The target was PhnG, a protein of the phosphonate C-P lyase system from Pseudomonadota.

Target sequence: MSERLLQVESSVEVNMKKTTSRNAWMAVLAHSPVSELEQQWASMPKPRFQWIRRPEHGAVMLRGCVGRTGMIFNLGEASVTRCTLQIETGEIGIAYVLGRGKRHAALAAVFDGLMQHEQRNGGDVFSSLIDRLQRRLDEQTRETTTQTFMSKVDFFMVGQGGGSK

Starting nanobody, numbered sequentially: QVKLEESGGGSVQAGGSLRLSCAASGHISSNYNMGWFRQVPGKEREGVARINRSGTSTWYADSVRDRFTISQDNAKNTVYLQMNSLKLEDTAIYYCTLEETDEGGFSRPREVWGQGTQVTVSS

Here is the predicted structure of the unmutated complex.
Amino acid sequence: MSERLLQVESSVEVNMKKTTSRNAWMAVLAHSPVSELEQQWASMPKPRFQWIRRPEHGAVMLRGCVGRTGMIFNLGEASVTRCTLQIETGEIGIAYVLGRGKRHAALAAVFDGLMQHEQRNGGDVFSSLIDRLQRRLDEQTRETTTQTFMSKVDFFMVGQGGGSK
Amino acid sequence: QVKLEESGGGSVQAGGSLRLSCAASGHISSNYNMGWFRQVPGKEREGVARINRSGTSTWYADSVRDRFTISQDNAKNTVYLQMNSLKLEDTAIYYCTLEETDEGGFSRPREVWGQGTQVTVSS
């Protein structure tokens, strides 16, 4: 077979199916719109859980880079919301989300616990949710990058994607 | 101590319609979602439709989308499920549910379930 076929196949993304790491799905849950989490939540009976740490607000310093050099500067403070809970089957769910959305953090933490449970006990409900949300986040990133490129602020946009002053 | 009272179940031929009602009473928080689950004997309960208190956000299972419509009457704390174009596979016990959605609330399950109402669709 020609090398052209091999080159096309080499551009296919690596199959990461073997593991959806916990850090990866926690990030997906934290960055997805809360409405997506609410839609999954609406479809299911609600599991019991207990708080280990109730949702609480904090602040983090947002920092940016200037150009390729990576010079760091402060963009401002952003609110974060953190919580920790234990679902009734024993898994501990943790969430850390930007903003002040306690409901978002709570749902993300519950789904973190449920994803851990699914990984141990079989099933694909929450892994399918994570895959779907990741695809939507990837689409949003592509659209944002395209819009940013067209706005002609290229050398700032790489370093200030999170500059929400 | 929220209590849910369902009504409107029964038997209907395929292609027919039914309207379920669910009235909530007792101490209800200022923010909540209401909805419907259904269960075929021997299977797990599955969500059917859900609506927020203001009526501005709805969710439907794919199997009922465009055939069922959820609506609410805030003054009566009541939700309705209009079920049109009913199919044999819609036969199930339908449960009303209410979830209190106050932020940061502690973790007893905040979802209340009704006793269920039978819907039977025949050919």

All structures and binding effects described here were predicted by computer, not measured.

The first variant was p.Trp59Ile/p.Arg110Asn. The binder's Trp59, in CDR2, lay against target helix residues Gln39, Ala42 and Ser43, while Arg110 in CDR3 had no steady partner. The variant outperformed the start by far in silico, and both replacements were kept. Ile59 touched target Glu38, Gln39 and Ala42, the binder's Tyr60 gained a backbone hydrogen bond to Gln39, and its Arg50 no longer sat near the like-charged target Lys46. The smaller side chain probably let the binder settle closer to the helix, although Asn110 may have contributed.

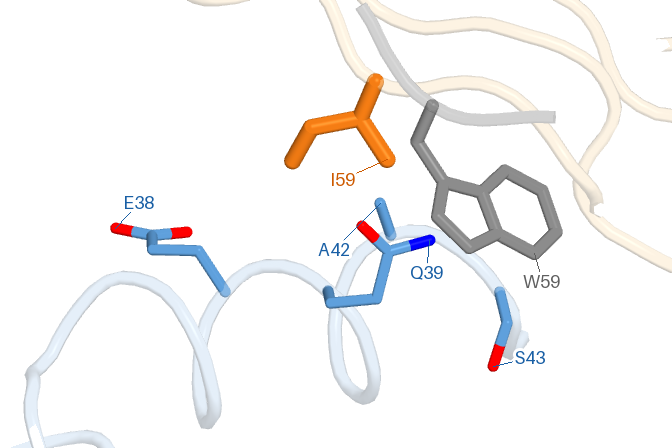
p.Trp59Ile (old side chain gray, new orange) with target Glu38, Gln39, Ala42 and Ser43 (blue). The close-ups each come from a single predicted structure, whose polar contacts are dashed; the text counts only contacts that most of the models share.

Next, p.Arg50Lys/p.Glu103Leu changed a CDR2 arginine that salt-bridged target Glu38 and a CDR3 glutamate that grazed target Lys102. It greatly underperformed the best design so far. Lys50 kept the arginine's partners and Leu103 reached target Trp51 and Ala106, but the pose shifted and the binder's Phe106 left target Arg103 and Ala106. Leucine may have competed with phenylalanine for that surface.

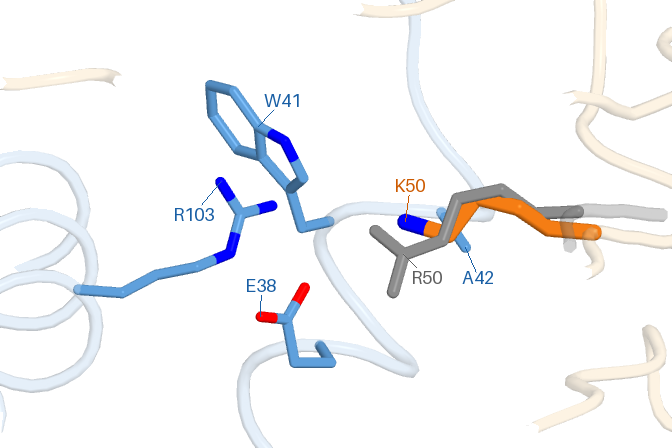
p.Arg50Lys with target Glu38, Trp41, Ala42 and Arg103.

In p.Asn52Ser/p.Pro109Arg, the CDR2 asparagine had no lasting contact, and the CDR3 proline rested on target Arg48. This variant underperformed by a wide margin. The binder shifted, gaining CDR3 contacts with target Trp51 and Arg54 but pulling its framework Phe37 off target Ser43, Met44 and Pro45. Repulsion between Arg109 and target Arg48 was a plausible cause.

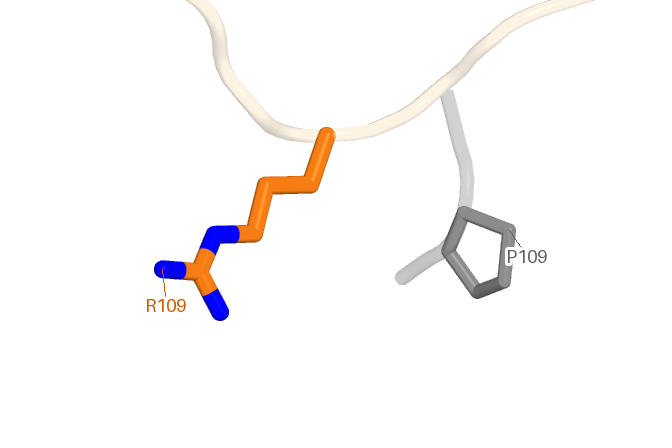
p.Pro109Arg, with the two binders superimposed.

Variant p.Glu99Asp/p.Gly104Ala altered two CDR3 residues. Glu99 hydrogen-bonded to target Trp41 and salt-bridged target Arg103, whereas Gly104 had no steady contact. The pair underperformed heavily, and no reliable pose emerged. Aspartate may have been too short to serve both partners, or alanine may have restricted the loop.

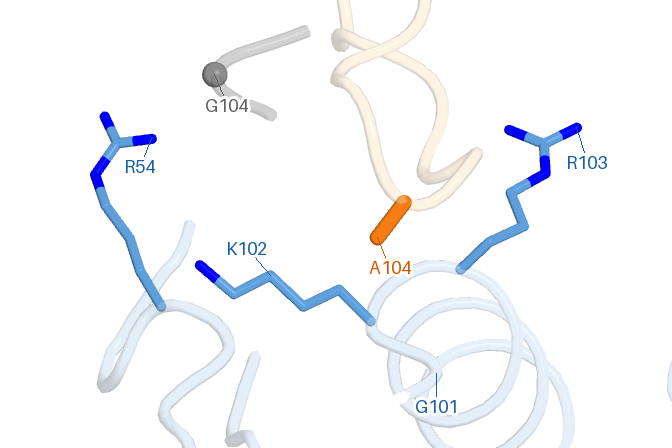
p.Gly104Ala overlaid near target Arg54, Lys102 and Arg103.

With p.Ile59Asp/p.Glu111Asp, aspartates replaced the isoleucine on the target helix and a CDR3 glutamate that held target Lys46 by both backbone and charge. The variant strongly underperformed and could not be placed with confidence. Possible reasons were an acid beside target Glu38 and a shorter reach toward Lys46.

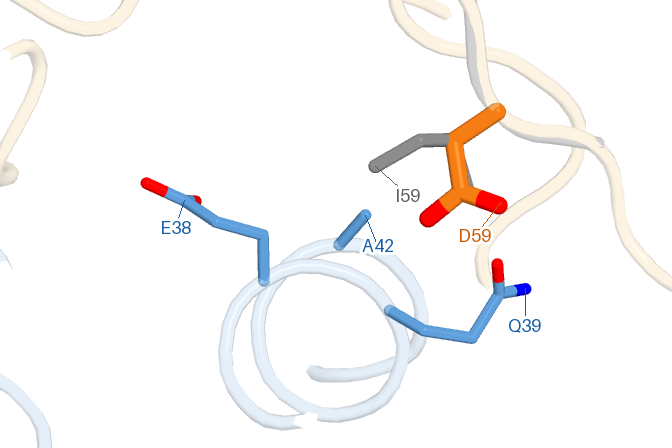
p.Ile59Asp overlaid near target Glu38, Gln39 and Ala42.

The replacements p.Glu99Met/p.Pro109Arg involved the glutamate linking target Trp41 and Arg103 and the proline on target Arg48. Together they underperformed sharply, leaving the pose uncertain. Methionine could not supply a salt bridge, which perhaps compounded a charge conflict at binder position 109.

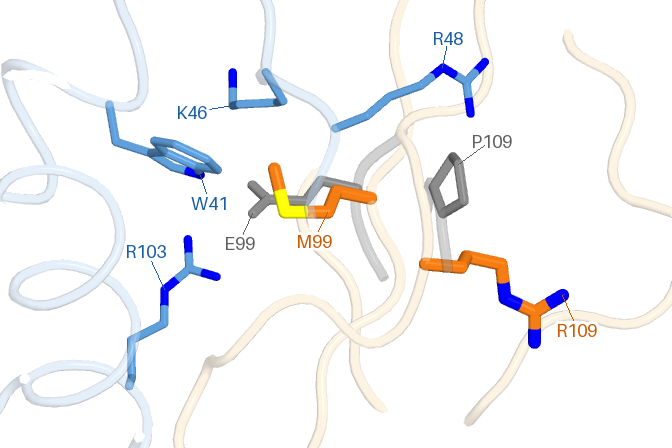
p.Glu99Met/p.Pro109Arg overlaid near target Trp41, Arg48 and Arg103.

Variant p.Asn33Asp/p.Glu111Asp changed a CDR1 asparagine that brushed target Arg103, along with the partner of target Lys46. It far underperformed the best design so far and gave no dependable pose. Keeping the charge at position 111 may not have been enough without glutamate's length, though this replacement was never tested alone.

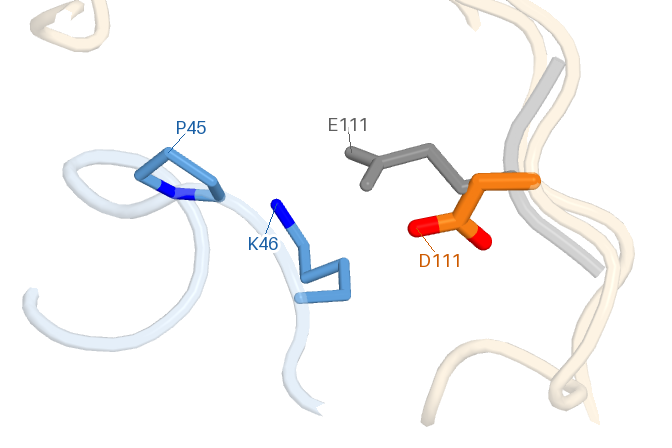
p.Glu111Asp overlaid near target Pro45 and Lys46.

In p.Glu99Arg/p.Phe106Trp, the glutamate had paired with target Arg103, and the CDR3 phenylalanine had nestled among target Trp41, Phe49, Trp51, Arg103 and Ala106. The variant underperformed severely, with no trustworthy pose. The reversed charge probably opposed Arg103, and tryptophan may have crowded the hydrophobic patch.

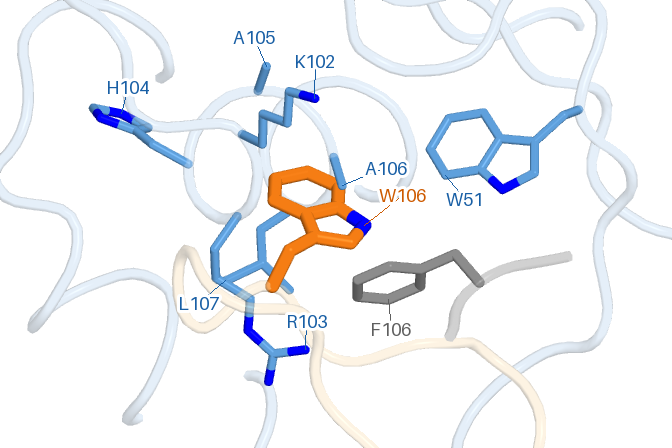
p.Phe106Trp overlaid near target Trp51, Arg103, Ala106 and Leu107.

Then came p.Thr101Tyr/p.Pro109Arg, at a CDR3 threonine skimming target Arg103 and the proline against target Arg48. It underperformed greatly in silico. With no reliable pose, the effect of tyrosine's bulk could not be separated from that of arginine's charge.

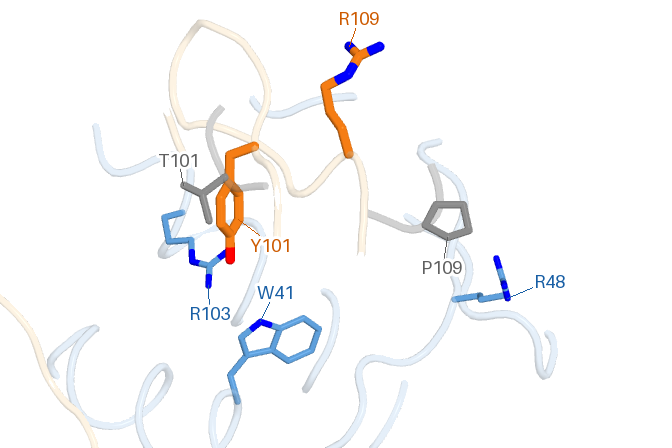
p.Thr101Tyr/p.Pro109Arg overlaid near target Trp41, Arg48 and Arg103.

Variant p.Ile59Trp/p.Ser107Glu restored tryptophan where isoleucine met target Glu38, Gln39 and Ala42, and replaced a CDR3 serine lightly touching target Trp51 and Arg54. It underperformed by a large margin. Glu107 gained a salt bridge to Arg54, but the binder's Arg50 and Tyr60 lost their bonds to Glu38 and Gln39, respectively. This supported the idea that isoleucine helped by letting its neighbors reach the helix.

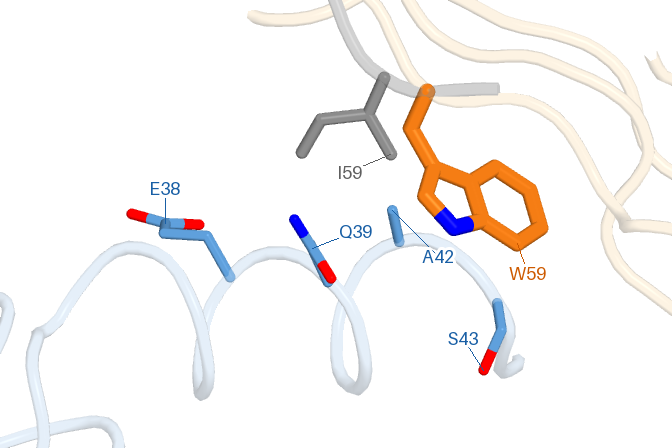
p.Ile59Trp with target Glu38, Gln39, Ala42 and Ser43.

The pair p.Glu99Tyr/p.Ser107Asp removed the acid facing target Trp41 and Arg103 and added one at the serine near target Arg54. It strongly underperformed, and its pose was unresolved. An acid elsewhere in the loop apparently could not stand in for Glu99.

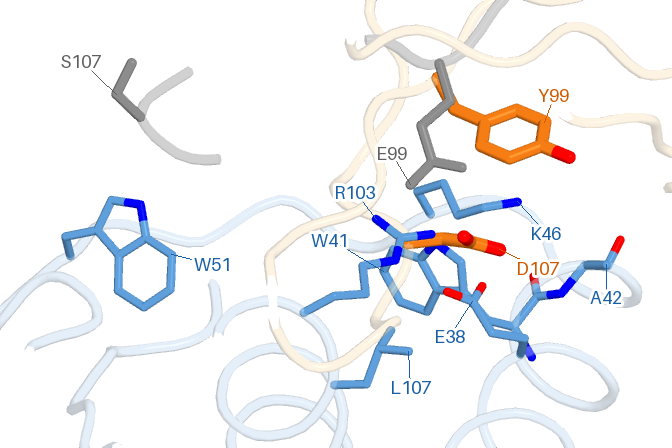
p.Glu99Tyr/p.Ser107Asp overlaid near target Trp41, Trp51 and Arg103.

In p.Ser107Lys/p.Pro109Tyr, larger side chains replaced the serine by target Trp51 and Arg54 and the proline on target Arg48. The result underperformed heavily, without a credible pose. Lysine may have been repelled by this basic surface, and losing proline may have loosened the loop.

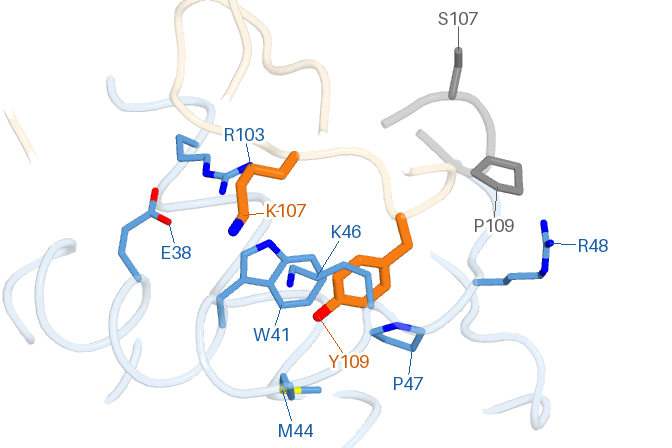
p.Ser107Lys/p.Pro109Tyr overlaid near target Trp41, Lys46, Arg48 and Arg103.

Variant p.Ile59Trp/p.Pro109Arg changed the binder's contacts with the target helix around Gln39 and with target Arg48. It underperformed sharply. No dependable contacts were available to explain this, although both replacements had already appeared in underperforming variants.

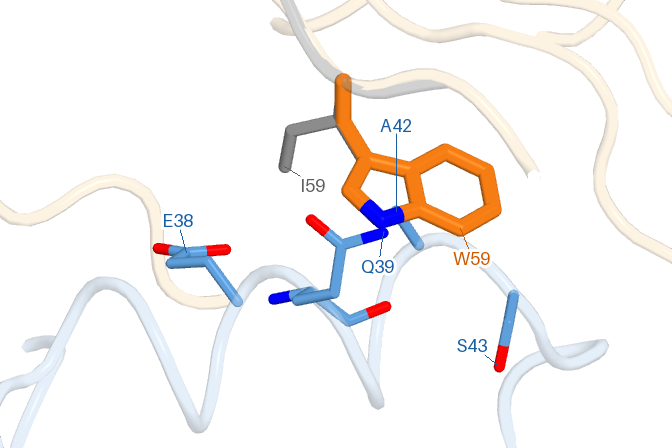
p.Ile59Trp overlaid near target Glu38, Gln39, Ala42 and Ser43.

With p.Ser107Glu/p.Pro109Val, the serine near target Arg54 became acidic and the proline on target Arg48 became another small nonpolar residue. This variant far underperformed and could not be positioned reliably. Because valine was uncharged, the result suggested that proline's backbone constraint mattered, though Glu107 could equally have been responsible.

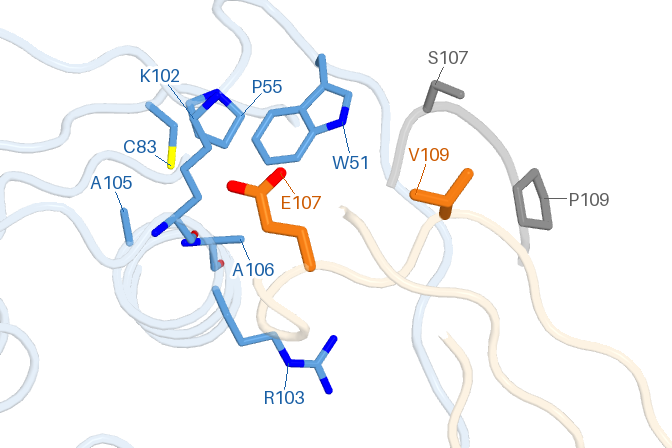
p.Ser107Glu/p.Pro109Val overlaid near target Trp51, Pro55, Lys102 and Arg103.

Variant p.Gly104Ser/p.Phe106Leu changed the glycine that lacked a steady partner and the phenylalanine among target Trp41, Phe49, Trp51, Arg103 and Ala106. It outperformed the best design so far in silico, and both replacements were carried forward. Ser104 lay against target Trp51 and Pro55 and hydrogen-bonded to Arg54, while Leu106 fitted against target Trp41, Phe49, Ala106 and Leu107. The binder's Gly105 and Arg108 gained hydrogen bonds to target Arg103 and Phe49, respectively, as its Pro109 left Arg48. A smaller hydrophobic anchor and a new hydroxyl probably let the loop repack together.

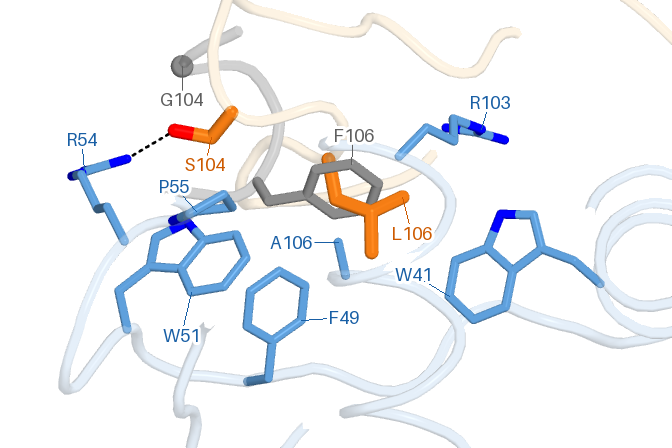
p.Gly104Ser/p.Phe106Leu with target Trp41, Phe49, Trp51, Arg54 and Pro55.

On this new background, p.Ile59Trp/p.Ser107Pro replaced the isoleucine on the target helix and a serine that now grazed target Phe49. It plainly underperformed. Pro107 contacted target Trp41, Phe49 and Ala106, but Ser104 lost target Trp51 and Arg54, and the binder's Tyr60 again lost its bond to target Gln39. The added packing apparently did not repay those losses.

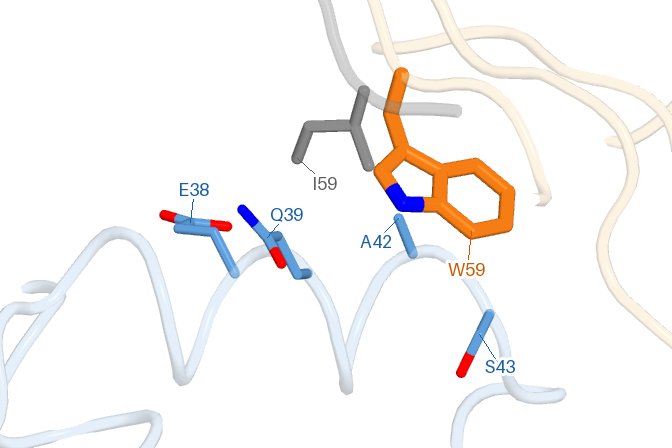
p.Ile59Trp with target Glu38, Gln39, Ala42 and Ser43.

In p.Ser107Pro/p.Pro109Arg, the serine had lightly touched target Phe49, and the proline no longer had a steady partner. The variant underperformed by far. Pro107 only brushed target Trp51 and Arg103, and Arg109 made no lasting contact. The binder's Ser104 and Arg108 lost their hydrogen bonds to target Arg54 and Phe49, suggesting a change in loop shape rather than direct repulsion.

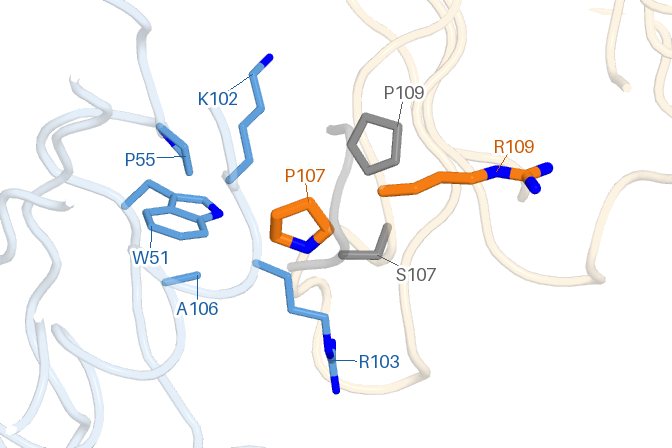
p.Ser107Pro/p.Pro109Arg overlaid near target Trp51, Pro55 and Arg103.

Variant p.Ser104Trp/p.Arg108Gln replaced the serine bonded to target Arg54 and a CDR3 arginine bonded to target Phe49 and Gln50. It roughly matched the best design so far and was not kept. Trp104 covered target Trp51, Arg54 and Pro55 without the hydrogen bond, while Gln108 retained the bond to the Phe49 backbone but lost Gln50. Broader packing may have offset the lost polar contacts.

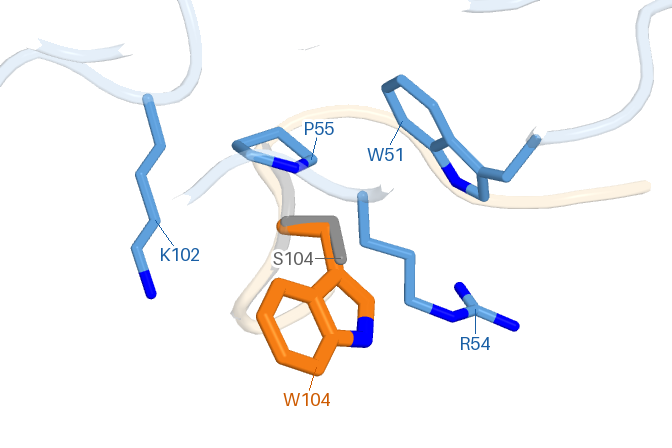
p.Ser104Trp with target Trp51, Arg54, Pro55 and Lys102.

The best design overall was p.Trp59Ile/p.Gly104Ser/p.Phe106Leu/p.Arg110Asn, which far outperformed the start in silico. In its confidently predicted interface, Asn110 touched target Lys46 and Phe49 and hydrogen-bonded to the backbone of target Pro47.

Final sequence: QVKLEESGGGSVQAGGSLRLSCAASGHISSNYNMGWFRQVPGKEREGVARINRSGTSTIYADSVRDRFTISQDNAKNTVYLQMNSLKLEDTAIYYCTLEETDESGLSRPNEVWGQGTQVTVSS

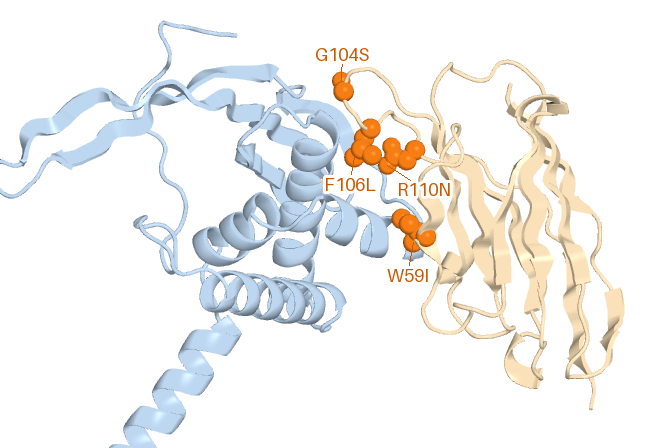
The final complex, with the target pale blue, the binder pale orange and the replaced side chains as orange spheres.

Bearing in mind that replacements were always tested in pairs, the predictions favored a binder with a compact hydrophobic Ile59 on the target helix, flanked by Arg50 and Tyr60 bonding to target Glu38 and Gln39. Framework Phe37, Gly47 and Trp113 held the target from Ser43 to Pro45. In CDR3, they favored glutamates at 99 and 111 for target Arg103 and Lys46, and leucine at 106 for the hydrophobic patch around target Trp41 and Phe49. Binder position 104 accepted serine or tryptophan against target Trp51, while polar side chains at 108 and 110 bonded to the target's backbone. The predictions disfavored variants that shortened or replaced either glutamate, put tryptophan or aspartate at 59, or changed Ser107 or Pro109, which made little contact but may have shaped the loop.